The target was a bacterial YCII-related domain-containing protein.

Target sequence: MKRFLATYMGSPNSSKKAEWDKLPEEQRKSLEKAGMEAWQKWGQEHHKAIVDMGAPIGKTKLANKDGISNSHNMITAFTVVEAESHEAAAKMFVNHPHFTIFPGESVEIMECLPMPTQK

Starting nanobody, numbered sequentially along the chain: QVQLQESGGGSVQAGGSLRLSCVASGSVTYIINADWYRQAPGKQRELVAGIRFFGRTDYGDFVKGRFTISRDNAKNTVYLQMDSLKPEDTAVYYCAADLLLGGLQFGDYWGHGTQVTVSS

Folding the sequences together gives this model.
Amino acid sequence: MKRFLATYMGSPNSSKKAEWDKLPEEQRKSLEKAGMEAWQKWGQEHHKAIVDMGAPIGKTKLANKDGISNSHNMITAFTVVEAESHEAAAKMFVNHPHFTIFPGESVEIMECLPMPTQK
Amino acid sequence: QVQLQESGGGSVQAGGSLRLSCVASGSVTYIINADWYRQAPGKQRELVAGIRFFGRTDYGDFVKGRFTISRDNAKNTVYLQMDSLKPEDTAVYYCAADLLLGGLQFGDYWGHGTQVTVSS
């Protein structure tokens, strides 16, 4: 089994996010609840493959040769899964509520490569 | 105004049962993760039980199958069923939870605690 980092990608400037932000509060809360129920069901369905259920991602600090500053990126949350292949890992996220119910854009799935000093 | 409120504590004889409730109120859309902790006077706070978003539960070693954590998403409530209570279970019990608030905002909250007293 290989390990994969899945990042839940979003854009604050997308038309999808703009339409979400225009929803009446009660309608938006109803969609949020439905989205969380669907996400919970997704996680229960895939529980054997989930290594780390992940968390939402907060504000970004950038560390580089000039020191530390504030920054941003498009990552809103993450999950770590295991699968036999990259394709198998990606298939787990087909129709995921992040982009089918919530105004997320996509999920990006990348292999966590083995440490090169092993063996 | 977001709050976690525990209830269901009280006094019980050894061998008895109590059911604690933790209700999330205010602009709360969903409970993501929740835990029960306890603290007896002069002791460190310790994990009693936790329930993860995808349904996995964890228990402190001292629980030994006597307690069960559960949730009711419709009521924004987490429960702790405590059976076969012992005097050593006497403590203040706290609920802690990661909550989804309206507008896709997340927060980590603690309740004020409820006293459980188990007499011999």
């Amino acid at each position: 089994m290989k390990r994969f980092l899945a990042t839940y990608m979003g854009s604050p400037n997308s038309s999808k996010k703009a339409e979400w932000d225009k929803l009446p509060e009660e309608q938006r809360k109803s969609l949020e609840k439905a989205g969380m129920e669907a996400w919970q069901k997704w996680g229960q369905e895939h529980h054997k493959a989930i290594v780390d259920m992940g968390a939402p991602i907060g504000k970004t600090k950038l560390a580089n040769k000039d020191g530390i500053s504030n920054s941003h990126n498009m990552i809103t949350a993450f999950t770590v899964v295991e699968a036999e292949s990259h394709e198998a890992a990606a298939k787990m996220f087909v129709n995921h509520p992040h982009f089918t119910i919530f105004p997320g854009e996509s999920v990006e799935i990348m292999e966590c490569l083995p440490m090169p000093t092993q063996k | 105004q977001v709050q976690l409120q525990e209830s269901g504590g009280g006094s019980v004889q050894a061998g008895g049962s109590l059911r604690l409730s933790c209700v999330a109120s205010g602009s709360v859309t969903y409970i993501i993760n929740a835990d029960w902790y306890r603290q007896a006077p002069g002791k460190q706070r310790e994990l009693v039980a936790g329930i993860r978003f995808f349904g996995r539960t964890d228990y402190g070693d001292f629980v030994k199958g006597r307690f069960t954590i559960s949730r009711d998403n419709a009521k924004n409530t987490v429960y702790l069923q405590m059976d076969s209570l012992k005097p050593e279970d006497t403590a203040v019990y706290y609920c802690a939870a990661d909550l989804l608030l309206g507008g896709l905002q997340f927060g980590d909250y603690w309740g004020h605690g409820t006293q459980v007293t188990v007499s011999s």

The structures and binding effects described here, however plausible, were predicted and not measured.

Step 1 put Y30->H/R52->V on the binder; predicted affinity fell sharply relative to the parent sequence. In CDR1, Y30 had lain against the target's helical residues K33, M36, E37 and Q40 and hydrogen-bonded to Q40, while R52 in CDR2 only grazed target M53. The variant could not be placed reliably. The smaller, more polar histidine may have covered the helix poorly, but neither substitution was tested alone.

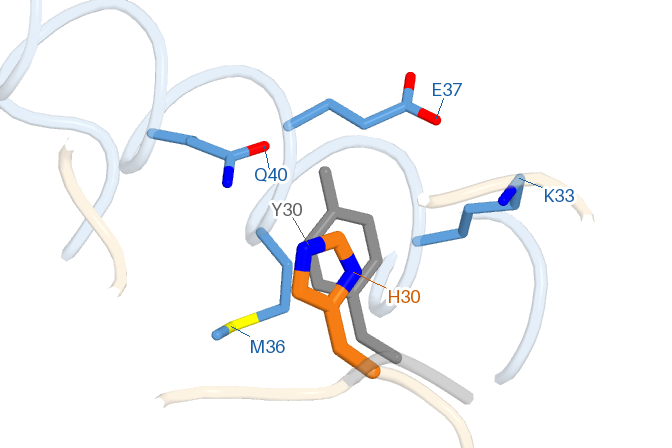
Y30->H beside target K33, M36, E37 and Q40, with the old side chain gray, the new one orange and target residues blue. These views use one predicted model apiece and draw its polar contacts as dashes; a bond that most other predictions lack is treated as absent in the text.

Carrying L101->P/G102->N in step 2, the nanobody was predicted to bind far more weakly than the parent sequence. Both CDR3 positions had been at the fringe of the interface. N102 gained packing on target K29, but binder G103 lost its backbone hydrogen bond to target E32, and binder L104 left target E32 and F102. A proline next to the loss of a flexible glycine may have reshaped the loop.

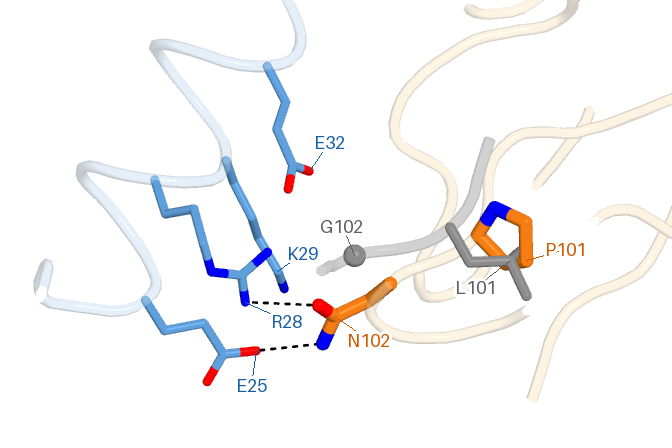
L101->P/G102->N with target E25, R28, K29 and E32.

In step 3, the Y30->N/G102->R mutant looked, by prediction, like a large setback. No dependable binding mode emerged. Asparagine removed the ring lying along the target helix, and arginine put a long, positive side chain near target K29; either could have been responsible.

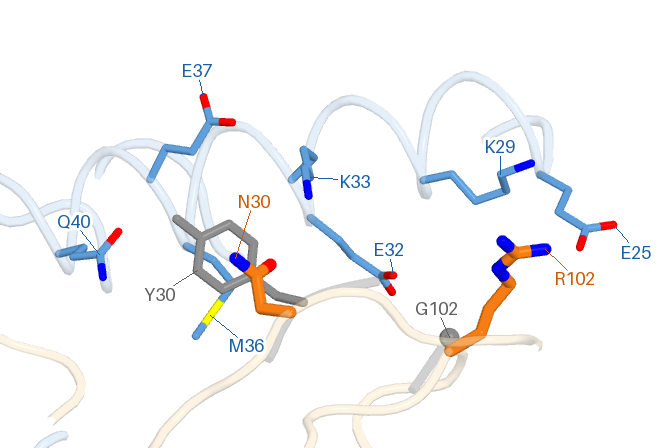
Y30->N/G102->R with target E25, K29, E32, K33, M36, E37 and Q40.

Step 4, L104->G/D108->N, modelled against the target, gave essentially no change in affinity. Binder L104 had packed against target W20, E32 and F102, with a backbone hydrogen bond to E32. Glycine kept none of this, and binder G103 lost its bond to E32 too. Position 108 made no lasting contact either way. The contacts did not explain why these losses cost so little.

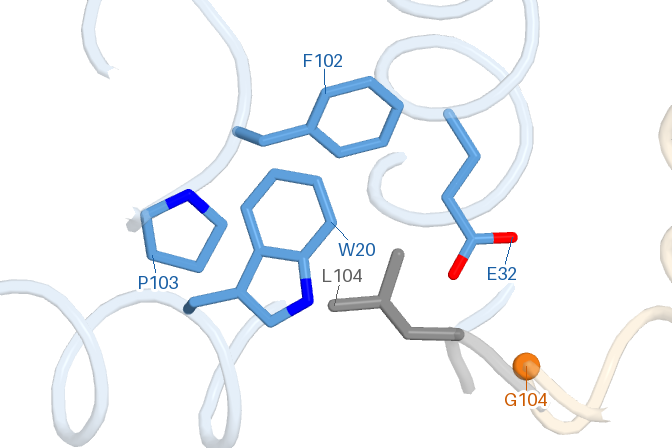
L104->G with target W20, E32, F102 and P103.

Had G103->T/F106->Y gone ahead in step 5, the parent sequence would have been the better predicted binder. T103 preserved the backbone bond to target E32, and Y106 rested on target P56 as phenylalanine had. The contacts offered no explanation, though a branched residue might have strained a turn suited to glycine.

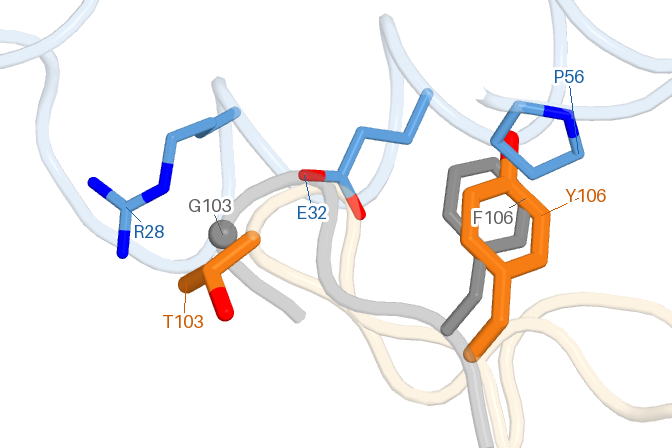
G103->T/F106->Y with target R28, E32 and P56.

The prediction for I32->G/F53->Y in step 6 was strongly affinity-reducing. Binder F53, in CDR2, had nestled among target M36, W39, Q40 and M53, its backbone hydrogen-bonding to Q40; binder I32 only brushed M36. The variant's placement was uncertain. A hydroxyl may have suited that largely nonpolar patch badly, or glycine may have loosened CDR1.

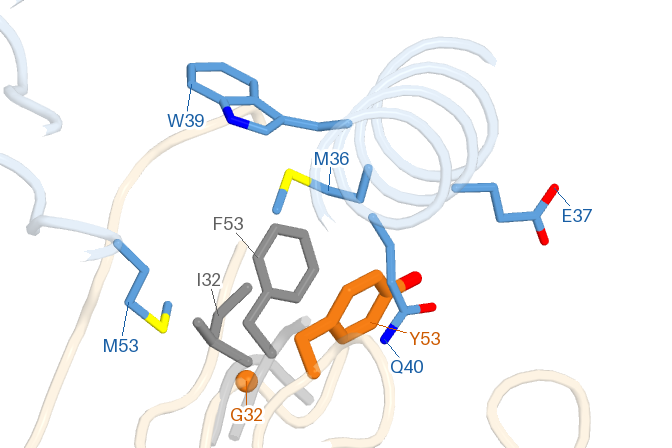
I32->G/F53->Y, overlaid on the earlier design's pose, with target M36, E37, W39, Q40 and M53.

Step 7 put L100->F on the binder; predicted affinity increased relative to the parent sequence. Leucine at this CDR3 position had packed only on target M36, whereas phenylalanine reached E32 as well. The broader ring presumably covered more of the helix, outweighing the loss of binder T29's hydrogen bond to E32 and of binder L104's packing on target E32 and F102. This variant became the parent sequence.

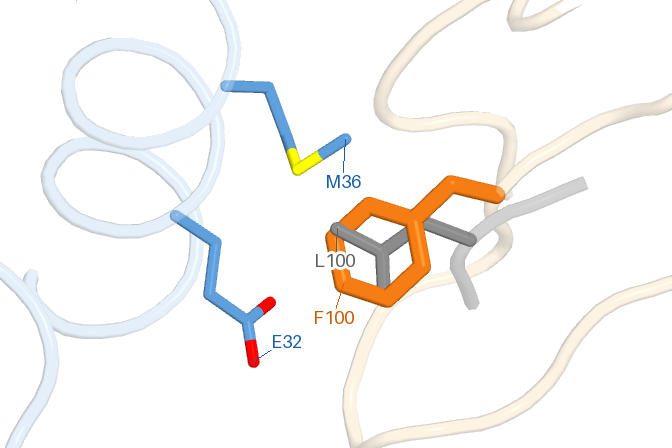
L100->F with target E32 and M36.

Carrying T29->I/D108->N in step 8, the nanobody was expected to bind more strongly than the parent sequence. Binder T29, no longer hydrogen-bonded, had packed on target E32 and K33; isoleucine added target K29. A larger nonpolar group plausibly suited the hydrocarbon stems of these charged residues. N108 stayed off the target, but removing a charge could also have mattered. Both substitutions were carried forward.

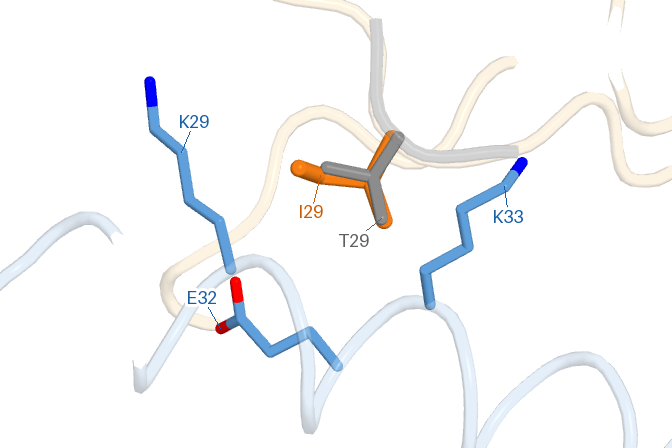
T29->I with target K29, E32 and K33.

In step 9, the Y30->V/R56->V mutant looked like a predicted decline. Valine at binder position 30 kept target M36 but gave up E37 and Q40, including the hydrogen bond, although binder I29 gained a backbone bond to target K33. Position 56 in CDR2 had no persistent contact before or after, so the shorter reach at 30 seemed the likelier cause.

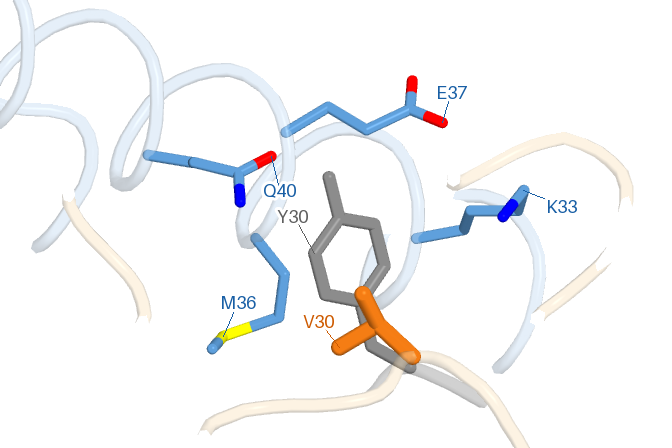
Y30->V with target K33, M36, E37 and Q40.

Step 10, G102->F, modelled against the target, gave a large loss in affinity. The binder's glycine had only skimmed target E32, yet this substitution alone left the complex without a trustworthy arrangement. The loop probably could not accommodate so bulky a side chain there.

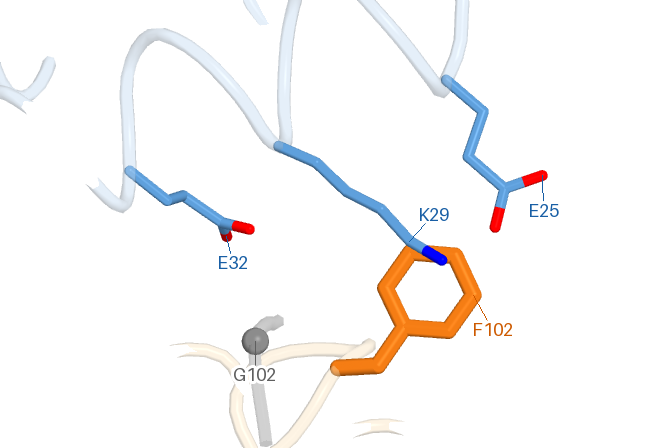
G102->F, overlaid on the earlier design's pose, with target E25, K29 and E32.

Had Y30->E/I32->G gone ahead in step 11, the parent sequence would have been by far the better predicted binder. The variant could not be docked with any certainty. Glutamate replaced the ring with a negative charge near target E37, possibly causing repulsion, while glycine removed binder I32's light contact with target M36 and M53.

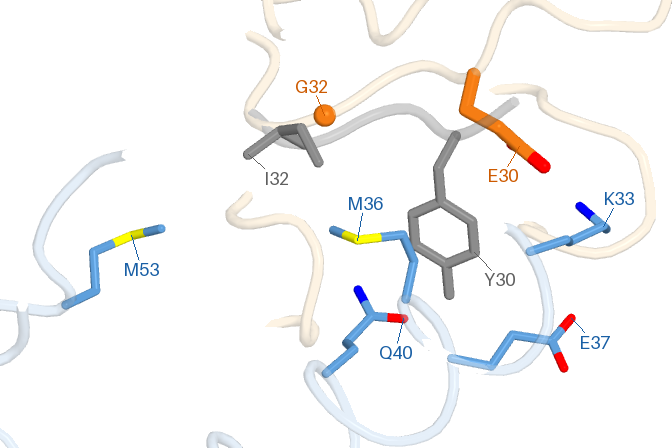
Y30->E/I32->G, overlaid on the earlier design's pose, with target K33, M36, E37, Q40 and M53.

The prediction for N33->Y/F53->I in step 12 was strongly affinity-reducing. Binder N33, in CDR1, had just reached target M53, and the variant had no well-defined placement. Tyrosine may have crowded that spot, or isoleucine may have failed to replace the flat ring against target M36 and W39.

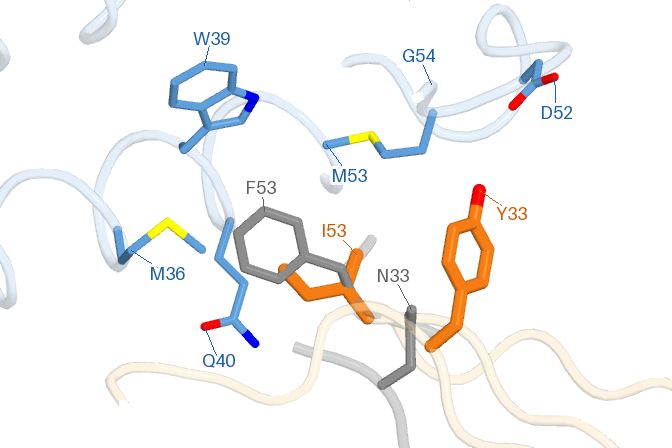
N33->Y/F53->I with target M36, W39, Q40, D52, M53 and G54.

Step 13 put I32->V/F53->G on the binder; predicted affinity dropped steeply relative to the parent sequence. Again no reliable complex formed in the model. Valine only trimmed a marginal contact, so removing the ring from among target M36, W39, Q40 and M53 seemed the more probable cause.

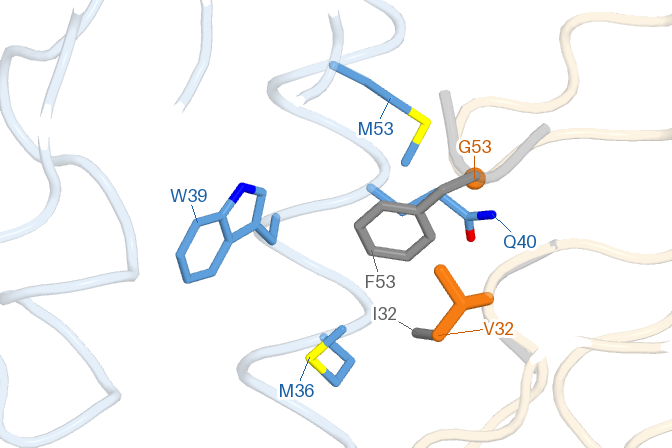
I32->V/F53->G, overlaid on the earlier design's pose, with target M36, W39, Q40 and M53.

Carrying F54->G/F100->L in step 14, the nanobody was predicted to be a much weaker binder than the parent sequence. F54 in CDR2 had packed against target W39, Q40, W42, G43, I50 and M53; glycine merely grazed Q40, Q44 and M53. Target Q40 also lost its packing with binder Y30 and its hydrogen bonds to the F53 backbone and framework N73. Reverting position 100 gave up its contact with target E32, though binder L104 regained that residue. Leucine at 100 had supported the starting interface, so the missing F54 ring likely did most of the damage.

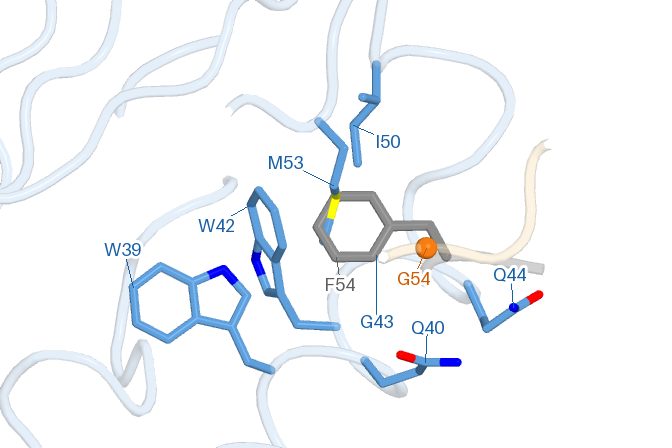
F54->G with target W39, Q40, W42, G43, Q44, I50 and M53.

In step 15, the R56->K/F106->Y mutant looked like a wash in the predictions. Binder position 56 remained positive and unengaged, and Y106 still lay on target P56. The apparent tolerance for tyrosine hinted that G103->T had caused the loss in step 5. The parent sequence was retained.

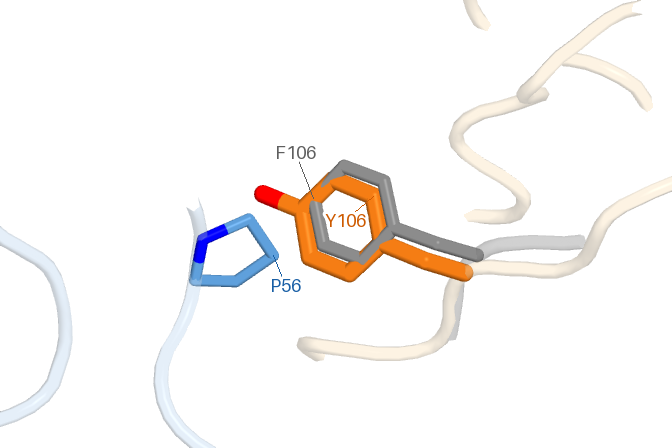
F106->Y with target P56.

Step 16, D98->F/G102->T, modelled against the target, gave a gain in affinity. D98 in CDR3 had made no lasting contact, whereas F98 packed on target P56, a natural partner for an aromatic ring. T102, much smaller than the phenylalanine tried there, settled against target K29. Binder Y30, F100 and L104 also picked up target K33, F102 and W20, respectively. The credit could not be divided, and both substitutions entered the parent sequence.

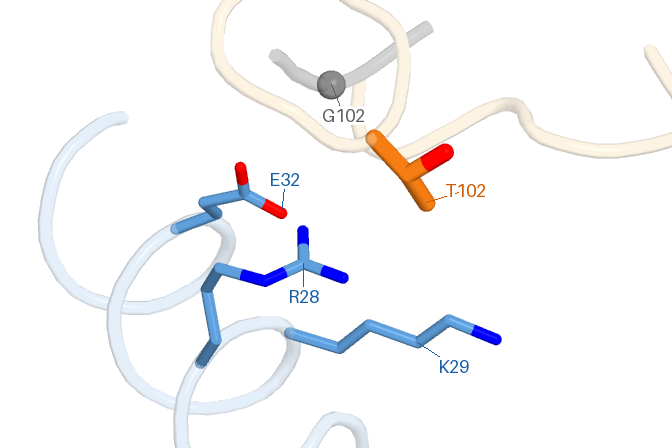
G102->T with target R28, K29 and E32.

Had Y30->F gone ahead in step 17, it would have roughly matched the parent sequence in predicted affinity. Phenylalanine kept the packing on target K33, M36, E37 and Q40 but lost the hydrogen bond to Q40, while binder I29 gained a backbone bond to K33. The ring therefore seemed more important than its hydroxyl. Tyrosine was retained.

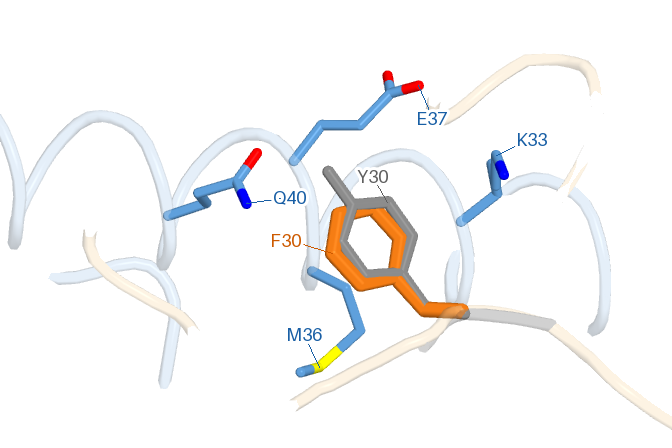
Y30->F with target K33, M36, E37 and Q40.

The best design overall came from step 16 and carried T29->I/D98->F/L100->F/G102->T/D108->N. It was predicted to bind far better than the start, with a confidently modelled interface.

Final sequence: QVQLQESGGGSVQAGGSLRLSCVASGSVIYIINADWYRQAPGKQRELVAGIRFFGRTDYGDFVKGRFTISRDNAKNTVYLQMDSLKPEDTAVYYCAAFLFLTGLQFGNYWGHGTQVTVSS

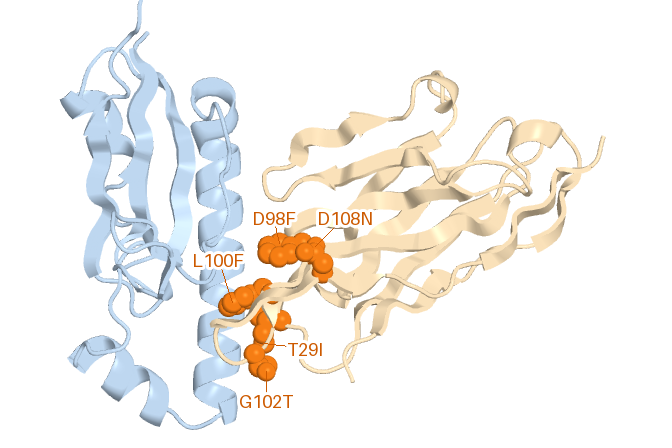
The whole final complex, with the target pale blue, the binder pale orange and side chains that differ from the start as orange spheres.

Taken together, the predictions favored aromatic rings along the target's helix and the nonpolar surface beside it: tyrosine or phenylalanine at binder position 30, phenylalanines at 53 and 54 around target W39 and M53, and phenylalanine at 100 over target E32 and M36. Hydrogen bonds from the binder's F53 backbone and N73 to target Q40, and from the G103 and L104 backbones to target E32, accompanied this packing, although L104 appeared replaceable in one paired test. At the edges, the favored design had isoleucine at 29 and threonine at 102 against target K29, and rings at 98 and 106 on target P56; the gains involving 29, 98 and 102 all came from paired substitutions. The clearest thing to avoid was a bulky ring at 102. On evidence from pairs, the predictions also disfavored small or polar replacements at 30, any tested replacement of F53 or F54, glycine at 32, proline at 101 and threonine at 103.